A methionine lies midway along one edge strand of a proteinase inhibitor from Bacillaceae, its flexible, greasy side chain flanked by acidic neighbours. A 66-residue minibinder starts out by laying a strand of its own alongside. All structures and outcomes here come from computation, and none has been measured.

The target: MKSILLGLLTFSIFFMAGCTNGNQGDGPIEDELFRREAFIEVNGNGYELKRGGYRWETRLKSGQTRVEMTDHASPFQMASSMEAIKLEPNQQVKIRIDGDPKIEVYDWNEGGRGNKYELSHIQFVAPANKGEYIFEVFSKWKNGEASYTFVVDVQ

The starting binder: VRRFTFPNGVRVELDGRHAHITLPADVAIPADDDDPLADRLRFTFDAAGRLVEAQIGRRRFRPRRQ

A model of the two together, with the target as the first chain:
Amino acid sequence: MKSILLGLLTFSIFFMAGCTNGNQGDGPIEDELFRREAFIEVNGNGYELKRGGYRWETRLKSGQTRVEMTDHASPFQMASSMEAIKLEPNQQVKIRIDGDPKIEVYDWNEGGRGNKYELSHIQFVAPANKGEYIFEVFSKWKNGEASYTFVVDVQ
Amino acid sequence: VRRFTFPNGVRVELDGRHAHITLPADVAIPADDDDPLADRLRFTFDAAGRLVEAQIGRRRFRPRRQ
């Protein structure tokens, strides 16, 4: 029984000293979609939005370009698995999305996008009429776009 | 709109953030509701814009070599 395994201390480190790191292989130069989360704030409480369909383009260090997408359900289809966030009529809803995208807000019904909501300072006003609403926050950055969904119950 | 056909008959049509994927009857993409990558699509292009690889879920598809 030898501790030759200690030889794995060969680990010793063979120094890639000089090698800075890197994104090894075809790692991205800027791959920020995985970090592009979206939230709303209502009465000081934050709620994470569910990301739906997206398209994101990343330039790799090899010079190749990677395009990622998801096979996605619509906001209406996604809503069936989501809990509704309780809101009061006309409540202000703040939106926070990493990377300062351009943003559009729509509600949804089975037939598709319904009303578009006006934004002021990255906020919009919840509907006045009571009921359940499915919202889409559609966001565009230089390198891509994503759709985010949340469901509310205006009471 | 960009269209790609692979040697095994899989077809992919890309249109903005939408992809339409047609699978021949003898090609299966395993579906696993617990796999976070099951519905991810990833396409890699060379500098000339030619498709180098497509990933549909965890399956990889490459165009026929020239």
């Amino acid at each position: 029984m030898k501790s030759i395994l200690l030889g794995l201390l060969t680990f010793s480190i063979f120094f890639m000293a000089g090698c800075t790191n890197g994104n090894q292989g075809d790692g991205p130069i800027e791959d920020e979609l995985f970090r592009r989360e979206a939230f709303i704030e209502v009465n000081g409480n934050g709620y994470e939005l569910k990301r739906g369909g997206y398209r994101w383009e990343t330039r790799l260090k090899s010079g190749q370009t990677r395009v990622e997408m998801t096979d996605h359900a619509s906001p209406f289809q996604m809503a069936s698995s989501m809990e509704a966030i309780k809101l009061e009529p006309n409540q202000q809803v703040k939106i926070r999305i990493d990377g300062d995208p351009k943003i559009e807000v729509y509600d949804w019904n089975e037939g598709g996008r319904g009303n578009k909501y006006e934004l002021s300072h990255i906020q919009f006003v919840a509907p006045a009429n009571k009921g359940e609403y499915i919202f889409e926050v559609f966001s565009k950055w230089k390198n891509g776009e994503a759709s985010y969904t949340f469901v509310v119950d205006v009471q | 709109v960009r269209r790609f056909t692979f040697p095994n008959g899989v077809r992919v049509e890309l249109d903005g953030r939408h992809a339409h994927i047609t699978l021949p009857a003898d090609v299966a993409i395993p579906a696993d509701d617990d796999d976070p990558l099951a519905d991810r699509l990833r396409f890699t292009f060379d500098a000339a814009g030619r498709l180098v690889e497509a990933q549909i879920g965890r399956r990889r598809f490459r165009p026929r070599r020239q």

That methionine is the target's Met69, and the binder's Leu14, Ala19, Leu41 and Phe43 gather around it. Binder residues 39, 41, 43 and 45 form a ladder of backbone hydrogen bonds with the target's Asp71, Met69, Val67 and Thr65. Each step mutates the template, meaning the best binder so far.

Where do phenylalanine in place of Arg40, valine in place of Leu41 and glutamate in place of Arg42 belong: stronger binder, weaker binder or no change? Weaker, by prediction. Both arginines had salt bridges with the target's Glu68, so removing them and adding an acid may create repulsion, though the variant's pose is uncertain.

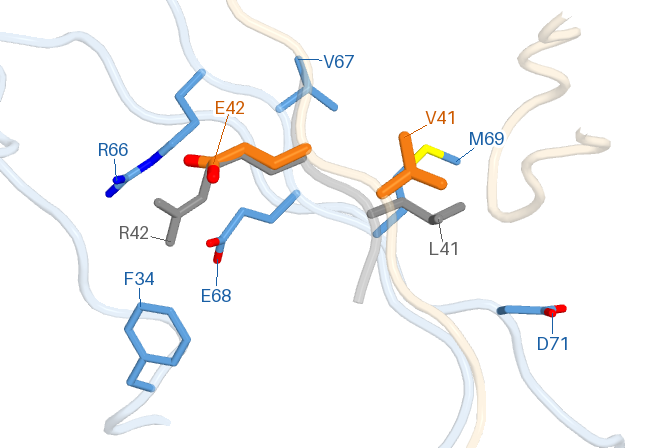
Glu42 and Val41 are overlaid on the earlier pose near target Arg66, Glu68 and Met69, with old side chains gray, new ones orange and target residues blue. Only one of the repeated predictions is pictured each time, with dashes for its possible hydrogen bonds; the discussion ignores those that don't recur across predictions.

Do alanine in place of Asp39 and lysine in place of Arg42 make a better or a worse binder? A far worse one, as modelled, with no reliable pose. Arg42 rested against the target's Arg66 and Glu68, and lysine keeps its charge but lacks its broad, flat tip. Asp39, which bonded to the target's Thr70 and Asp71, could also be missed.

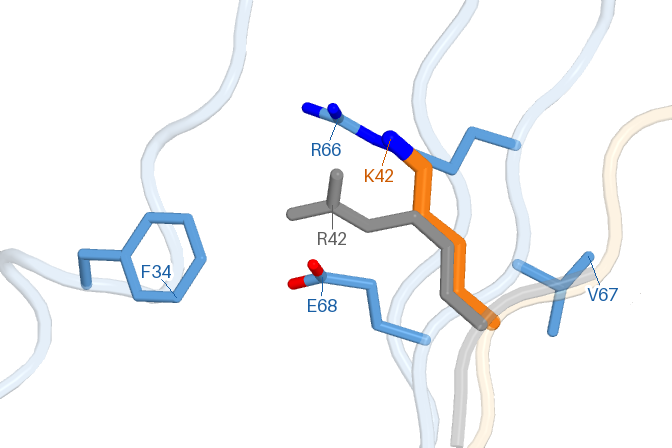
Lys42 is overlaid on the earlier pose beside target Arg66 and Glu68.

Are aspartate in place of Gly16, tyrosine in place of Arg40 and asparagine in place of Thr44 likely to make the binder stickier? No, it is predicted to be far less sticky. Arg40's salt bridge is forfeited, Thr44's fit against the target's Gln64 may suffer, and the loop may need glycine's flexibility. Without a trustworthy pose, these remain guesses.

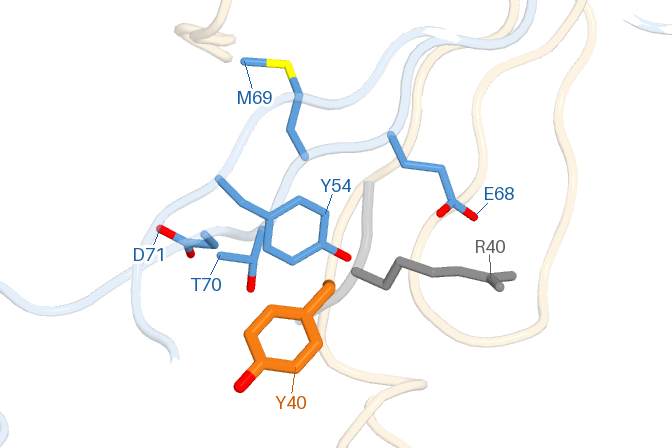
Tyr40 is overlaid on the earlier pose near target Tyr54, Glu68 and Thr70.

Stronger, weaker or unchanged with phenylalanine in place of Asp39, histidine in place of Arg40 and isoleucine in place of Leu41? Predicted binding is about unchanged. The binder shifts but keeps its backbone bonds to the target's Asp71 and Met69. Position 40 trades its salt bridge for contact with the target's Thr70, which loses its bond to position 39, while binder Leu37 and Ala38 reach target Ala73 and His72. Gains and losses seem to cancel, and the starting design remains the template.

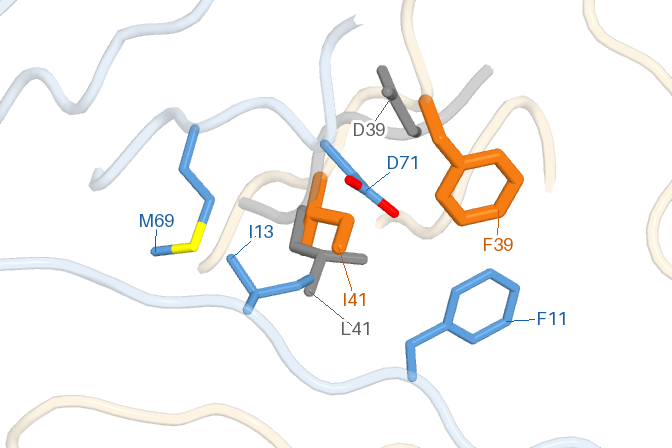
Ile41 and Phe39 appear near target Met69 and Asp71, with the old binder overlaid.

Is the binder better or worse with arginine in place of His18, threonine in place of His20 and methionine in place of Leu41? Far worse, the prediction says, and it finds no convincing placement. The histidines had little or no target contact, while Leu41 leaned on the target's Met69. Either that packing or the binder's own fold may be disturbed.

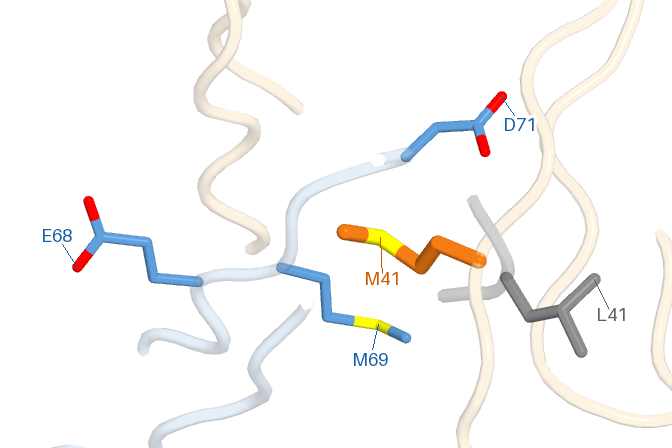
Met41 is shown with target Glu68, Met69 and Asp71.

Should proline in place of Ala31, isoleucine in place of Asp39 and lysine in place of Leu41 make it stickier? Yes, it is expected to be stickier, and this becomes the template. Lys41 still lies against the target's Met69 and adds a salt bridge to its Asp71, a natural fit for a hydrocarbon stem with a positive tip. Ile39 keeps the backbone bond to that aspartate while removing a nearby negative charge, and Pro31 makes no lasting contact. In the shifted pose, binder Asp35 and Leu37 bond to target His72 and Ala73, and Arg40 loses its salt bridge. No single mutation can claim the gain.

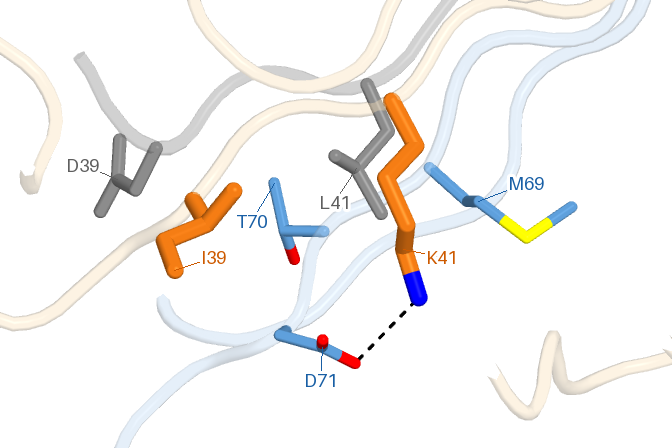
Lys41 and Ile39 are shown with target Met69, Thr70 and Asp71.

Which bin suits isoleucine in place of Ala19 and valine in place of Ile56: stronger, weaker or no change? Far stronger, as computed, and both join the template. Ala19 only grazed the target, whereas Ile19 reaches the target's Val67, plausibly filling a hydrophobic gap. The pose shifts and binder Arg17 stops leaning on target Glu145. Val56 stays off the interface, though it could contribute through the fold.

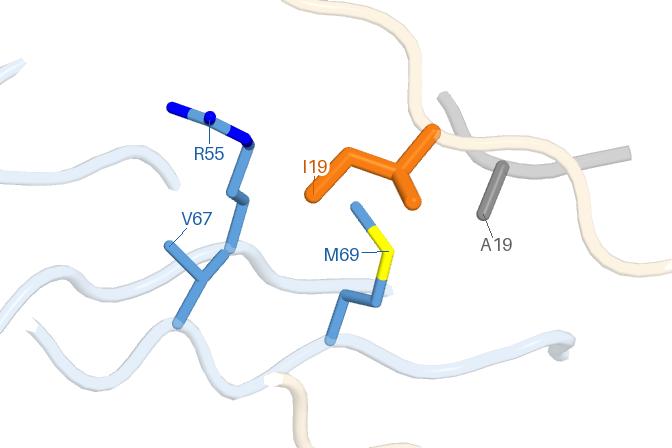
Ile19 is shown with target Arg55, Val67 and Met69.

Would tyrosine in place of Asp35, valine in place of Phe43 and glutamine in place of Thr44 improve the binder or worsen it? It is predicted to be far worse. Tyr35 loses the hydrogen bond to the target's His72, and the smaller Val43 touches the target's Val67 instead of its Met69. Gln44 gains a hydrogen bond to the target's Gln64, apparently too little to compensate.

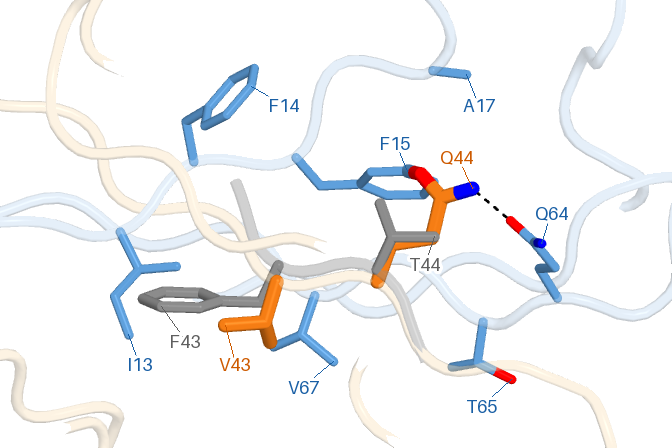
Gln44 and Val43 appear near target Gln64, Thr65 and Val67, with the old binder overlaid.

Is a stickier binder likely from tyrosine in place of Arg40, threonine in place of Lys41 and lysine in place of Phe43? No, modelled binding falls sharply, and the pose is unresolved. Arg40 was by now only brushing the target. Threonine, however, cannot form a salt bridge with the target's Asp71, and Lys43 puts a charge where a ring covered the target's Met69.

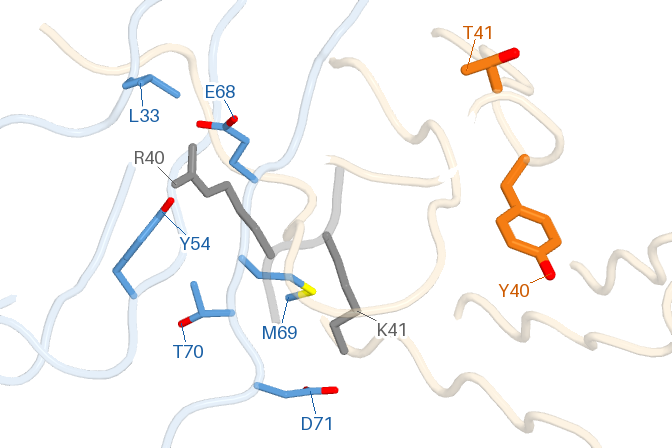
Thr41 and Tyr40 are overlaid on the earlier pose near target Glu68, Met69 and Asp71.

How should we sort glutamate in place of Arg17, arginine in place of Ile19 and valine in place of Leu37: stronger, weaker or the same? Far weaker in prediction, with no dependable pose. Arg17 had touched the target's Arg55, Ile19 its Val67, and Leu37 its His72, Ala73 and Met78. Glutamate might ease repulsion from that arginine, but a charge at 19 and a shorter side chain at 37 probably spoil hydrophobic packing.

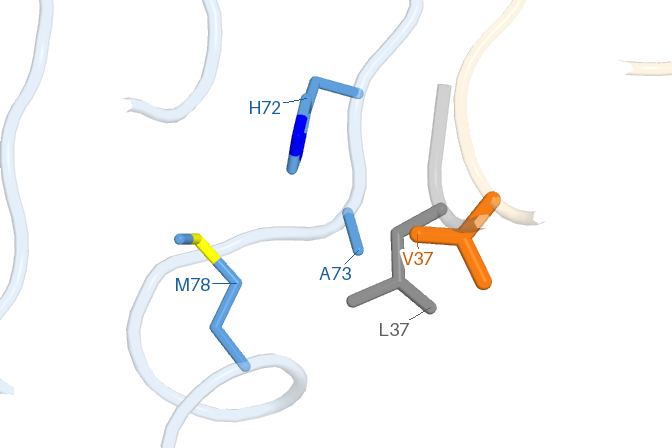
Val37 is overlaid on the earlier pose beside target His72, Ala73 and Met78.

Better or worse with methionine in place of Arg40, arginine in place of Lys41 and glutamate in place of Asp46? Far worse, as computed. Of the three, only Lys41 was closely engaged, with the target's Met69 and Asp71. Suspicion falls there, although the variant cannot be placed with confidence.

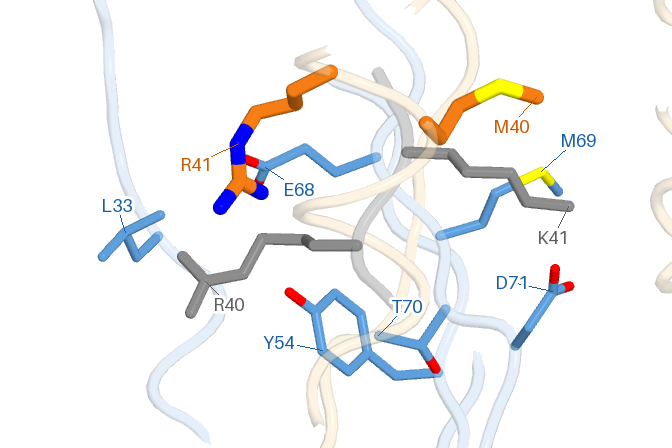
Arg41 and Met40 are overlaid on the earlier pose near target Glu68, Met69 and Asp71.

Will leucine in place of Phe6, serine in place of Asp26 and isoleucine in place of Val27 make the binder stickier? Yes, that is the prediction, and all three enter the template. None holds a steady contact with the target before or after, so the contacts do not explain the gain.

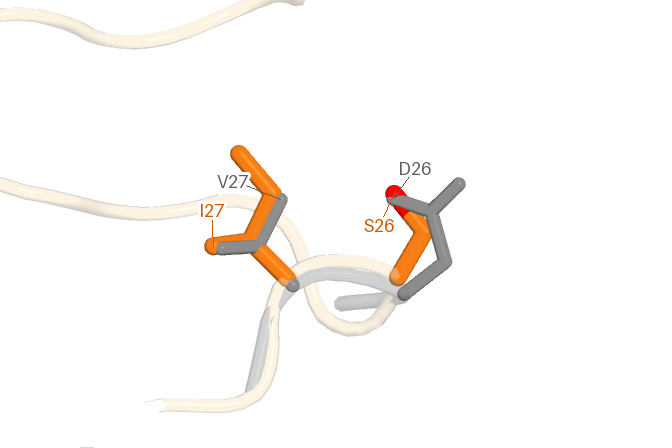
Ile27 and Ser26 appear with the old binder overlaid and no target residue close enough to draw.

Do asparagine in place of His20, tryptophan in place of Lys41 and asparagine in place of Val52 give stronger, weaker or unchanged binding? Far weaker predicted binding. Trp41 keeps the backbone bond to the target's Met69 but loses both the packing against it and the salt bridge to the target's Asp71. Asn20 stays clear of the target. New contacts in the shifted pose, including a hydrogen bond from Asn52 to the target's Gln64, seem not to cover the loss.

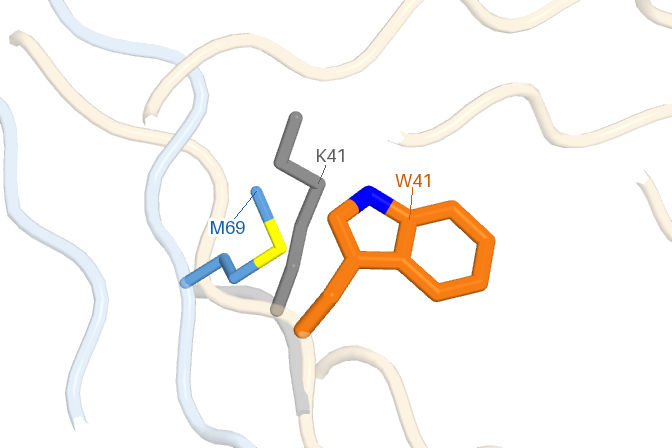
Trp41 appears with target Met69, with the old binder overlaid.

Do threonine in place of Ile29 and arginine in place of Lys41 leave a better binder or a worse one? A far worse one, by prediction. Arg41 preserves the salt bridge to the target's Asp71, yet the pose moves and its side chain no longer rests on the target's Met69. This suggests that charge alone is not enough, although Thr29, away from the interface, might also unsettle the fold.

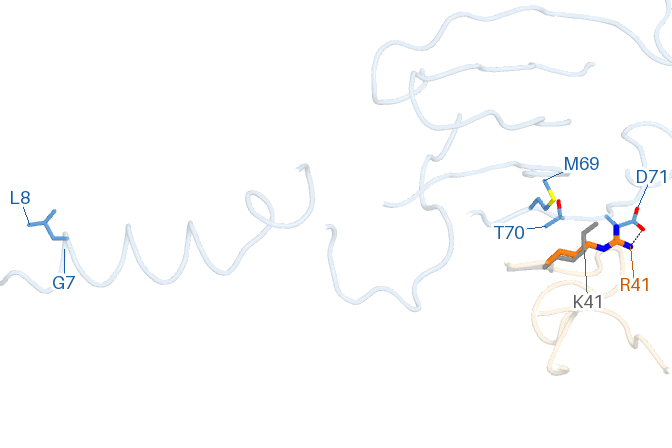
Arg41 is shown with target Met69, Thr70 and Asp71.

Might arginine in place of His18 and asparagine in place of Ile39 add stickiness? No, the binder is expected to be far less sticky, and its pose is in doubt. His18 had no regular contact, and Ile39 held the target's Asp71 through its backbone, as asparagine also could. The contacts offer no clear cause.

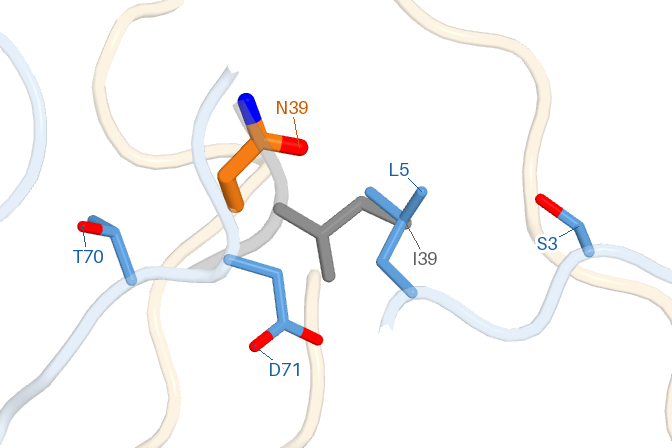
Asn39 is overlaid on the earlier pose near target Thr70 and Asp71.

Stronger, weaker or no change for isoleucine in place of Arg17 and phenylalanine in place of Leu23? Far weaker, as modelled. Arg17 lay against the target's Phe14 and made a backbone hydrogen bond with its Arg55, whereas Ile17 merely rests against that arginine in a shifted pose. Phe23 is off the interface, but its bulk could strain the binder.

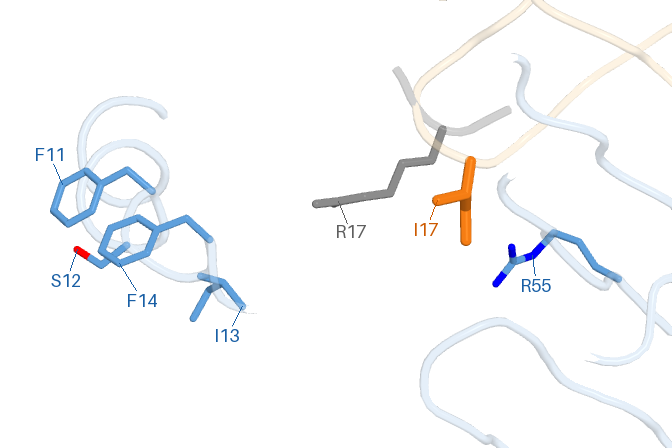
Ile17 is shown with target Ile13, Phe14 and Arg55.

The best design is the template that gained Leu6, Ser26 and Ile27, having already collected Pro31, Ile39 and Lys41, then Ile19 and Val56. It is predicted to bind far better than the start, with a confidently modelled interface.

Its sequence: VRRFTLPNGVRVELDGRHIHITLPASIAIPPDDDDPLAIRKRFTFDAAGRLVEAQVGRRRFRPRRQ

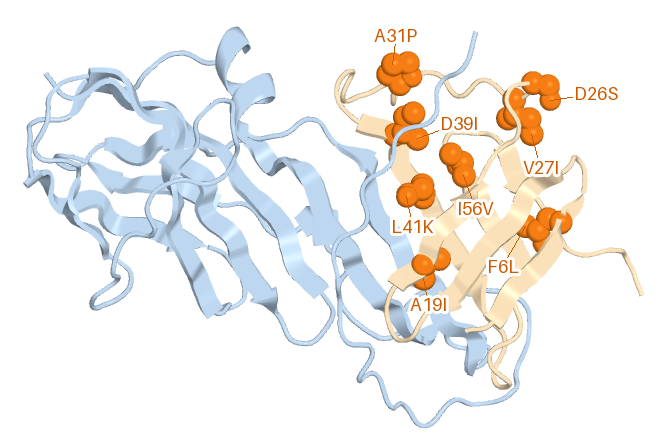
The final complex shows the target in pale blue and the binder in pale orange, with side chains that differ from the start as orange spheres.

For this target, the predictions favor a binder strand whose backbone, at positions 39, 41, 43 and 45, pairs with the target's Asp71, Met69, Val67 and Thr65. They favor hydrophobic cover over the target's Val67 and Met69, supplied by isoleucine at 19 and phenylalanine at 43. At 41 they favor lysine, which both touches that methionine and pairs with the target's Asp71.

Around this core, the favored binder has Arg42 meeting the target's Glu68, Asp35 hydrogen bonding to its His72, Leu37 lying against its Ala73 and Met78, and Arg17 reaching its Phe14 and Arg55. The predictions discourage charges at 19 or 43, smaller side chains at 37 or 43, and replacing Lys41 or Arg42, even with the other basic residue. Since every mutation came with companions, each of these preferences is an inference from groups of changes.